Scientist: How does the starting design, a 68-residue minibinder, sit on the DUF2794 domain-containing protein from Inquilinus limosus?

Target: MSQVLDLSQIRRGRGRVYFNRGELGQLLGLYFDRVAAGEWRDYAIDHSVGIAVFSVFRHSHDRPLYGIAKTVGAQGTEYSVYEGKHRLSRSRVLAEVLELFERKLTLVRD

Starting binder: MTEEEELIAEVFLEQMAKKVKKMGIDNEEDLEKFVSLVEDAVMNGFIKPTDIEEFFKEARKELKKMLQ

This is the structural model for those sequences.
Amino acid sequence: MSQVLDLSQIRRGRGRVYFNRGELGQLLGLYFDRVAAGEWRDYAIDHSVGIAVFSVFRHSHDRPLYGIAKTVGAQGTEYSVYEGKHRLSRSRVLAEVLELFERKLTLVRD
Amino acid sequence: MTEEEELIAEVFLEQMAKKVKKMGIDNEEDLEKFVSLVEDAVMNGFIKPTDIEEFFKEARKELKKMLQ
């Protein structure tokens, strides 16, 4: 009897990544700031094996403007910000990758 | 709603409440402007309470308590 399917389900179940309450607070807080500034409209959250992604959109039904990813692998948890396929920032601390948006927001004011 | 969806909705409301305080919103007219802005933005957000209308009805109710 093969055990491959059972092992895969166990690993996928334990490998599924979620944003916790604190992470959601940081992400949604940033989102509301950008909505109030008229820069972002929608968001989406995806939870998958090994990765969770918070995506933000400039216009409804468009491609995501940015994706903020939480990845969990053998070396632990890491956060990244993507624009399309380009990784703009990464860190083991969510607040550090989100600093990218503080610098960009300041630049736009000028 | 799943447990994940419930958590996201709860945090969403908490963050709205924090923004109401931070923005100095102290009357129903400004509160409605803020909530309507967020509601319009979320139409395609992937927290899809299967009843977006009901979620924002409850959100307005809870946020109005902050005004007294």

Colleague: Its first helix lays Leu7, Ile8, Val11, Phe12, Gln15 and Met16 along a surface centred on the target's Leu24, Leu28 and Phe32. Binder Glu10 and Glu14 form salt bridges with target Arg21. The second helix and following loop reach target Val35, Arg41 and Asp42. All structures and binding effects here are computed and would need experimental confirmation.

Scientist: Assume L37K is introduced. Is binding predicted to drop?

Colleague: Yes, it's predicted to drop. Leu37, in the second helix, rests against target Val35. Lysine keeps that contact and reaches target Ala36, but a charge probably suits these nonpolar neighbours poorly. Binder Asn44 also loses its hydrogen bond to target Asp42.

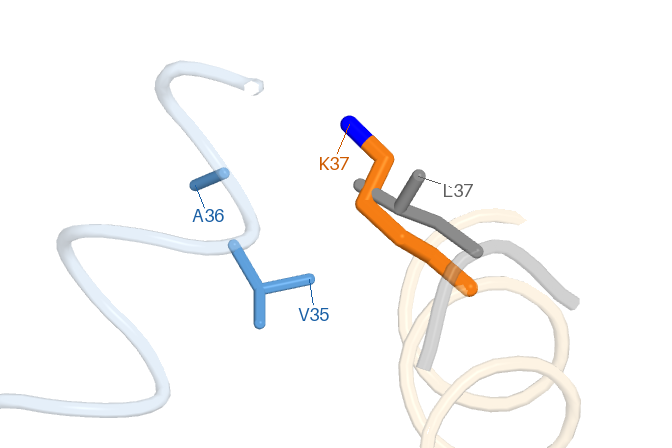
L37K beside target Val35 and Ala36, with the old side chain gray, the new one orange and target residues blue. Throughout, dashed lines are the polar contacts of just the one model drawn; the text goes by what most predictions agree on, which may be fewer bonds.

Scientist: Is binding lost with Q15M/L37A?

Colleague: Predicted binding declines sharply, and no reliable placement emerges. Gln15 lies against target Gly25, Leu28 and Phe32. Losing its polar amide or shortening Leu37 could be responsible.

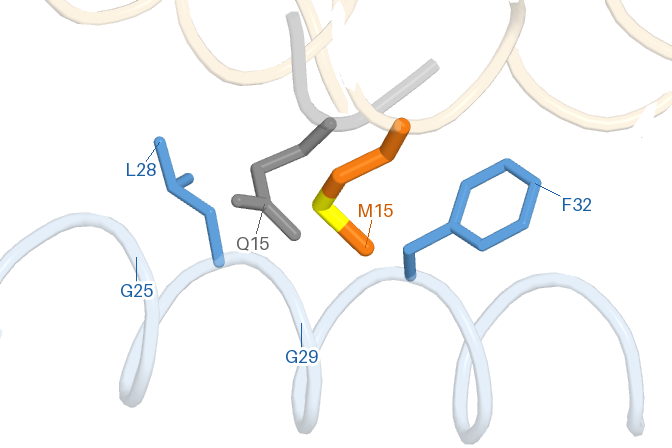
Q15M with target Gly25, Leu28, Gly29 and Phe32.

Scientist: Would L7P/V42L bind any differently from the incumbent, our best design so far?

Colleague: Yes, far more weakly in the prediction, with the binder's position unresolved. Leu7 covers target Arg21 and Leu24, while the loop's Val42 only grazes the target. Proline lacks a backbone amide hydrogen and may disrupt the first helix.

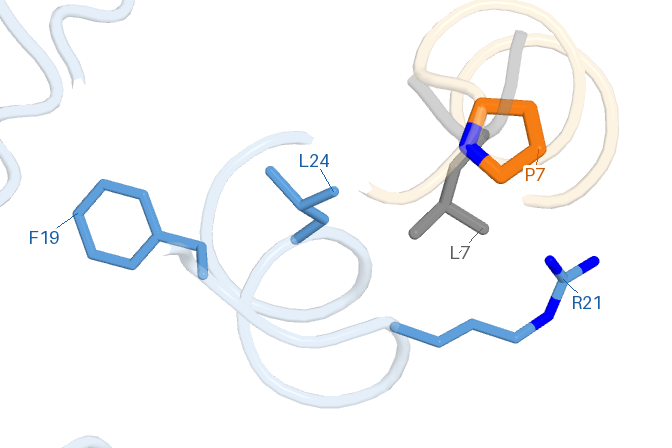
L7P with target Phe19, Arg21 and Leu24.

Scientist: Is the E4F/L37F variant predicted to bind more strongly?

Colleague: No, much more weakly, again without a dependable pose. Glu4, early in the first helix, hydrogen-bonds to target Tyr18, which phenylalanine's side chain cannot do. A ring at 37 might also crowd target Val35.

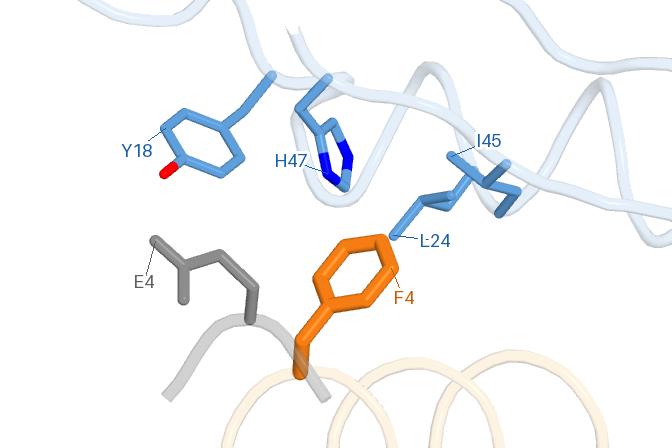
E4F with target Tyr18, Leu24, Ile45 and His47.

Scientist: Evaluate the effect of E4R/K19Q/I52R on affinity.

Colleague: Predicted affinity increases, making this the incumbent. Arg4 lies against target Tyr18 and His47 and hydrogen-bonds to Phe19's backbone, plausibly helped by its length. Gln19 trades a salt bridge with target Asp33 for a hydrogen bond and touches Phe32, while binder Lys22 takes over the bridge. Position 52, in the third helix, stays clear of the target. No single mutation can be credited.

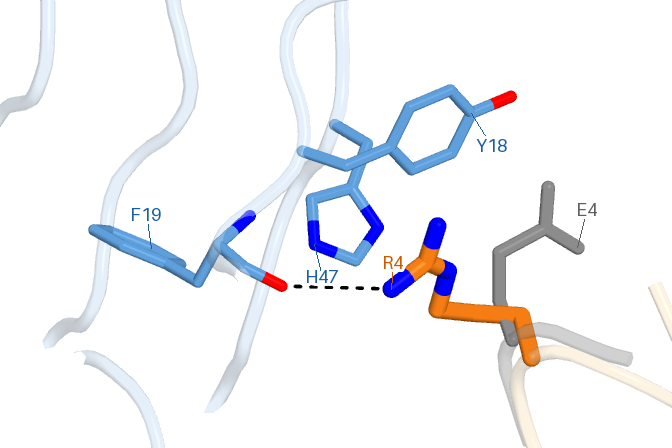
E4R with target Tyr18, Phe19 and His47.

Scientist: Assume G45M is added. Is binding predicted to drop?

Colleague: No, it's predicted to rise, and this becomes the incumbent. Like the glycine, Met45 only brushes target Tyr43. Nearby, binder Asp40 gains a backbone hydrogen bond to target Arg41 and binder Val42 meets target Tyr31, though binder Ala41 lets go of Tyr31 and Val35. Replacing flexible glycine may settle the loop.

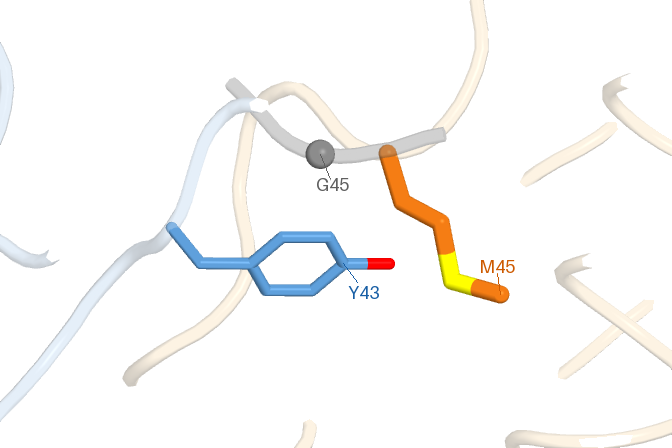
G45M with target Tyr43.

Scientist: Is binding lost with R4Q/K22L/M43Y?

Colleague: Yes, predicted binding falls steeply. Gln4 still touches target Tyr18 but loses arginine's hydrogen bonds to Phe19 and His47. Leu22 gives up the salt bridge to target Asp33. The loop's new tyrosine keeps methionine's backbone bond to target Asp42, so the lost polar links are likelier causes.

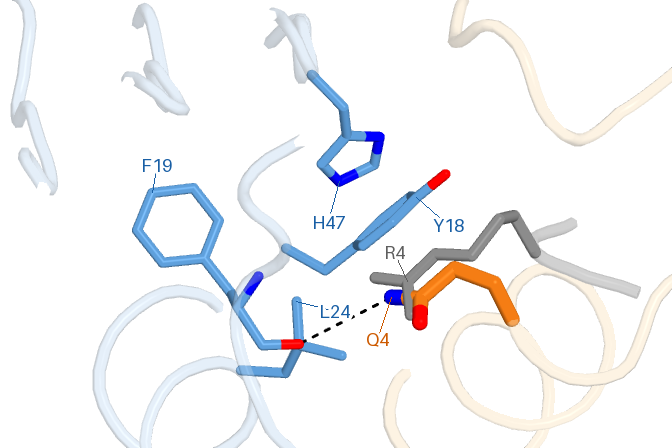
R4Q with target Tyr18, Phe19, Leu24 and His47.

Scientist: Would F12L/M23Q bind differently from the incumbent?

Colleague: Yes, it's expected to bind more weakly. Phe12 nestles among target Leu28, Tyr31, Phe32 and Tyr43, and the smaller leucine misses both tyrosines. Gln23 retains little of methionine's contact with target Ala36. Both mutations seem to thin the nonpolar packing.

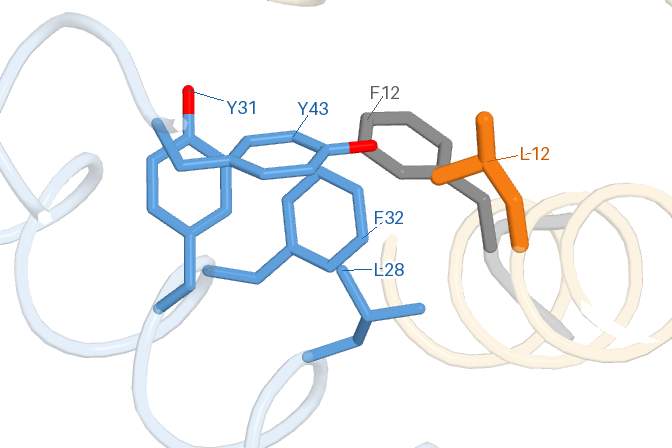
F12L with target Leu28, Tyr31, Phe32 and Tyr43.

Scientist: Is M16L/M43H predicted to bind more strongly?

Colleague: Yes, and it becomes the incumbent. Leu16 keeps methionine's contact with target Phe32, and His43 keeps the backbone bond to target Asp42. The gains lie elsewhere: binder Phe34 reaches target Ala36, and binder Asn44 meets target Ala44 and hydrogen-bonds to Tyr43's backbone. The fit may improve indirectly, through either mutation.

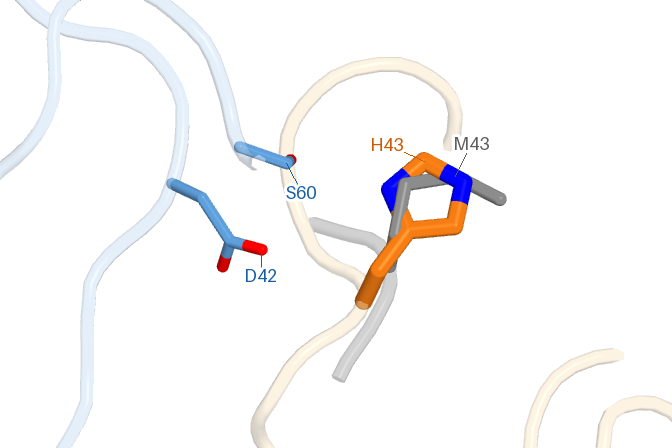
M43H with target Asp42 and Ser60.

Scientist: What does A41N do to affinity?

Colleague: Nothing discernible is predicted, so the incumbent stays. At the second helix's end, asparagine keeps alanine's contact with target Arg41 but loses the backbone-to-backbone bond with target Asp42. That bond appears dispensable here.

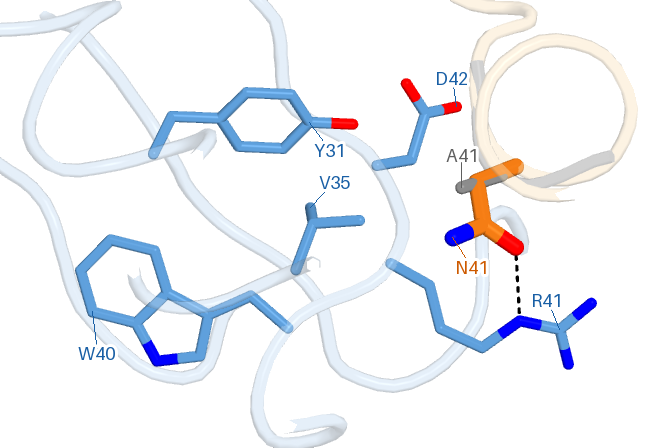
A41N with target Tyr31, Val35, Trp40, Arg41 and Asp42.

Scientist: Assume R4V/Q19D is introduced. Is binding predicted to drop?

Colleague: Yes, by a lot. Short, nonpolar Val4 touches target Tyr18 but loses His47 and the bond to Phe19. Asp19 still meets target Phe32, but brings a negative charge close to Asp33, where repulsion is likely.

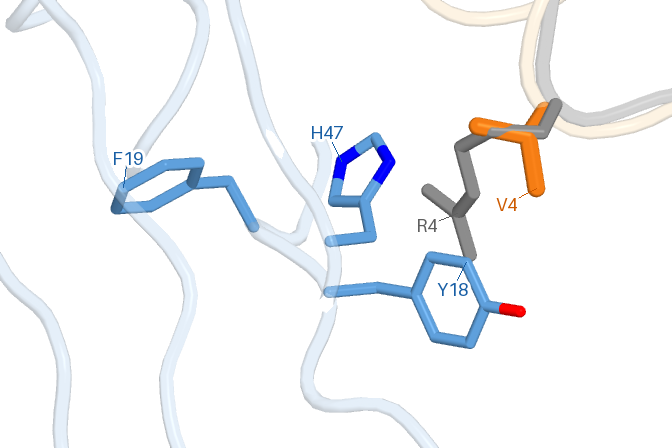
R4V with target Tyr18, Phe19 and His47.

Scientist: Is binding lost with R4K/F12S/D40K?

Colleague: Predicted binding declines severely, leaving no trustworthy pose. Lysine keeps the charge at 4 but lacks arginine's broad hydrogen-bonding head. Serine removes the ring from target Leu28, Phe32 and Tyr43, and position 40, whose backbone bonds to target Arg41, reverses charge. Any of these could contribute.

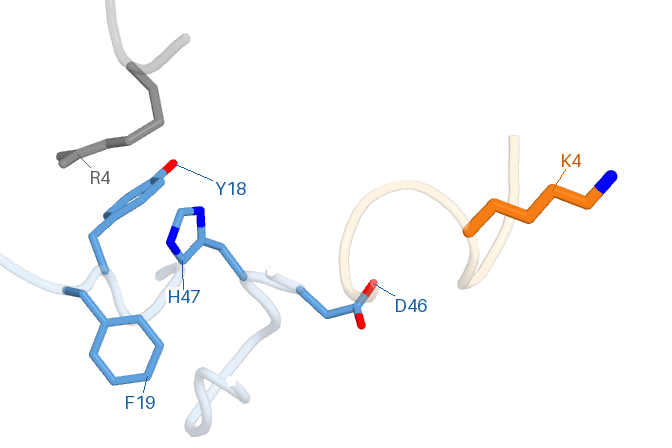
R4K, laid onto the earlier design's pose, with target Tyr18, Phe19, Asp46 and His47.

Scientist: Would F12V/Q15I/A41N bind differently from the incumbent?

Colleague: Yes, far more weakly, as modelled. Val12 holds only target Phe32, losing Leu28 and Tyr43, and Ile15 shifts from target Gly25 to Gly29. Asn41 trades its backbone bond with target Asp42 for one with Tyr31. Since A41N alone is about neutral, suspicion falls on the first-helix mutations.

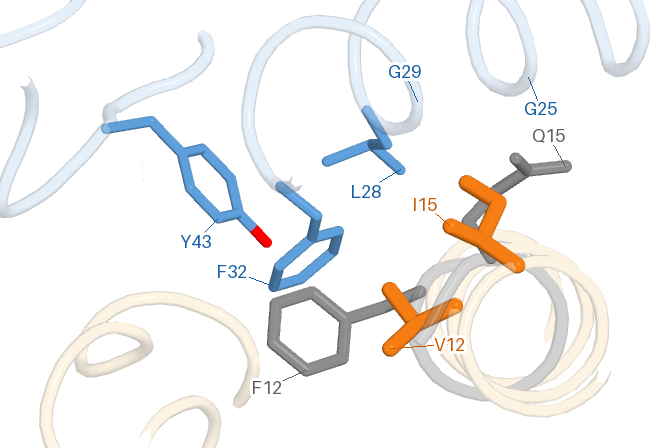
Q15I and F12V with target Gly25, Leu28, Gly29, Phe32 and Tyr43.

Scientist: Is M45L predicted to bind more strongly?

Colleague: No, it appears comparable, and the incumbent stays. Met45 by now rests against target Tyr43, which leucine only skims, and the backbone bonds from binder Ala41 and Asn44 to target Asp42 disappear. Close contact at 45 seems unnecessary, which fits the idea that replacing glycine is what helps.

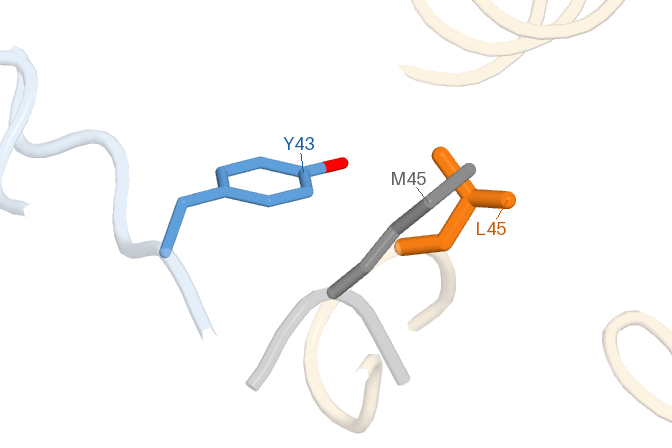
M45L with target Tyr43.

Scientist: Evaluate the effect of L7P/F12Y/A41Q on affinity.

Colleague: Computed affinity decreases greatly. Tyr12 preserves phenylalanine's contacts, and Gln41 exchanges the backbone bond with target Asp42 for a hydrogen bond to Tyr31. Pro7 loses target Leu24 and scarcely reaches Arg21, while nearby binder Arg4 detaches from target Phe19 and His47. That suggests a disturbed helix start, though proline is never tested alone.

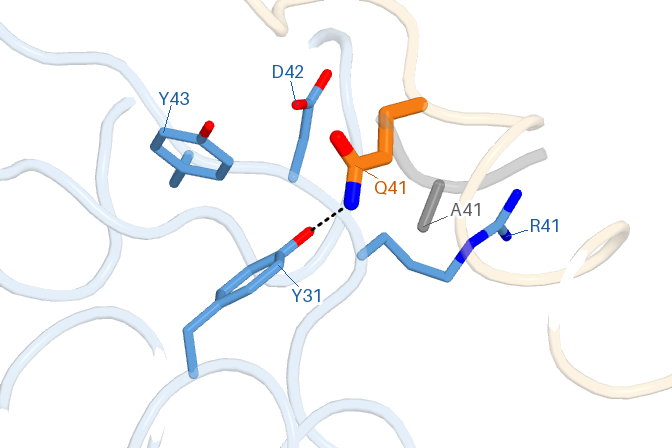
A41Q with target Tyr31, Arg41, Asp42 and Tyr43.

Scientist: Assume E10G/Q19N/F34A is introduced. Is binding predicted to drop?

Colleague: Yes, it's predicted to drop. Gly10 forfeits the salt bridge to target Arg21 and may loosen the helix, and Ala34 no longer reaches target Ala36. Asn19 keeps target Phe32 and adds a hydrogen bond to Asp33, apparently too little to compensate.

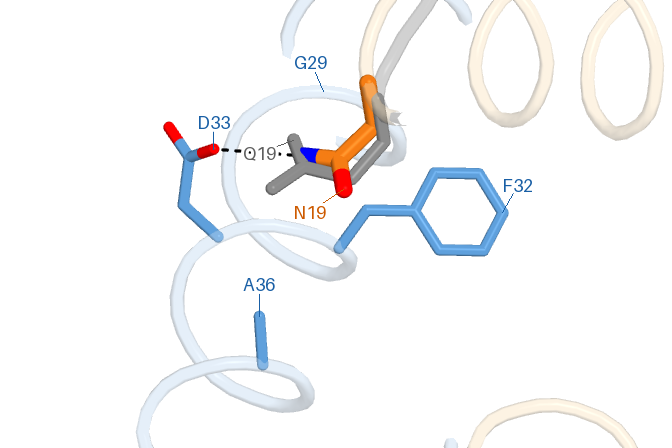
Q19N with target Gly29, Phe32, Asp33 and Ala36.

Scientist: Is binding lost with H43K?

Colleague: Predicted binding declines. Lysine keeps the backbone bond to target Asp42 and lies against that residue, but forms no salt bridge. Binder Ala41 and Asn44 lose their backbone bonds to Asp42, and binder Val42 leaves target Tyr31. M45L sheds those bonds without penalty, so the contacts don't fully explain this.

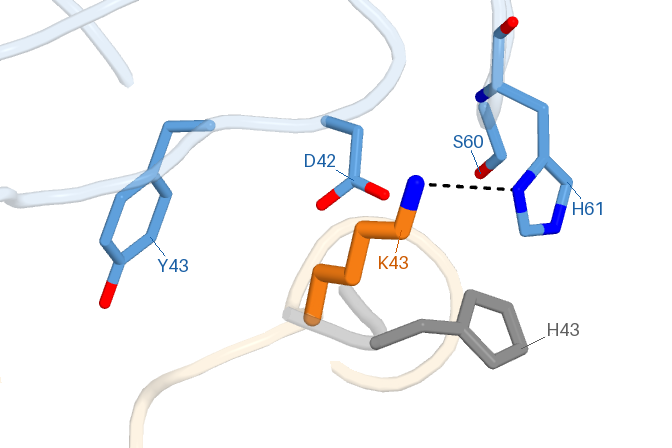
H43K with target Asp42, Tyr43, Ser60 and His61.

Scientist: Which design is best overall?

Colleague: The one carrying E4R/M16L/K19Q/M43H/G45M/I52R. It's predicted to bind far better than the start, with a confidently modelled interface.

Final binder: MTEREELIAEVFLEQLAKQVKKMGIDNEEDLEKFVSLVEDAVHNMFIKPTDREEFFKEARKELKKMLQ

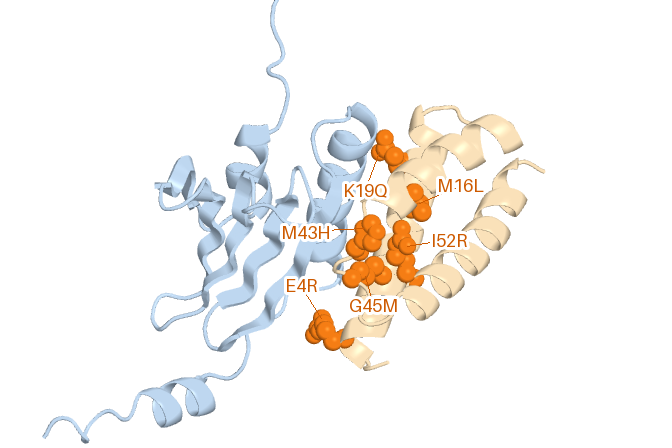
The final complex, with the target pale blue, the binder pale orange and side chains differing from the start as orange spheres.

Scientist: So what does this target want from a binder?

Colleague: The predictions favor an unbroken first helix covering target Leu24, Leu28 and Phe32, using nonpolar residues at 7, 8, 11 and 16, phenylalanine at 12 and glutamine at 15. Around that core, they favor arginine at 4 for target Tyr18, Phe19 and His47, glutamates at 10 and 14 for Arg21, and lysine at 22 with a neutral amide at 19 near Asp33. Nonpolar residues at 23, 34 and 37 suit target Val35 and Ala36. Along the target strand from Arg41 to Ala44, the binder's loop does well with histidine at 43, asparagine at 44 and methionine or leucine at 45.

They disfavor lysine at 37 or 43, and glycine at 45. Proline at 7, smaller residues at 12, replacing Arg4 and an acid at 19 also look worth avoiding, though that evidence comes only from combined mutations.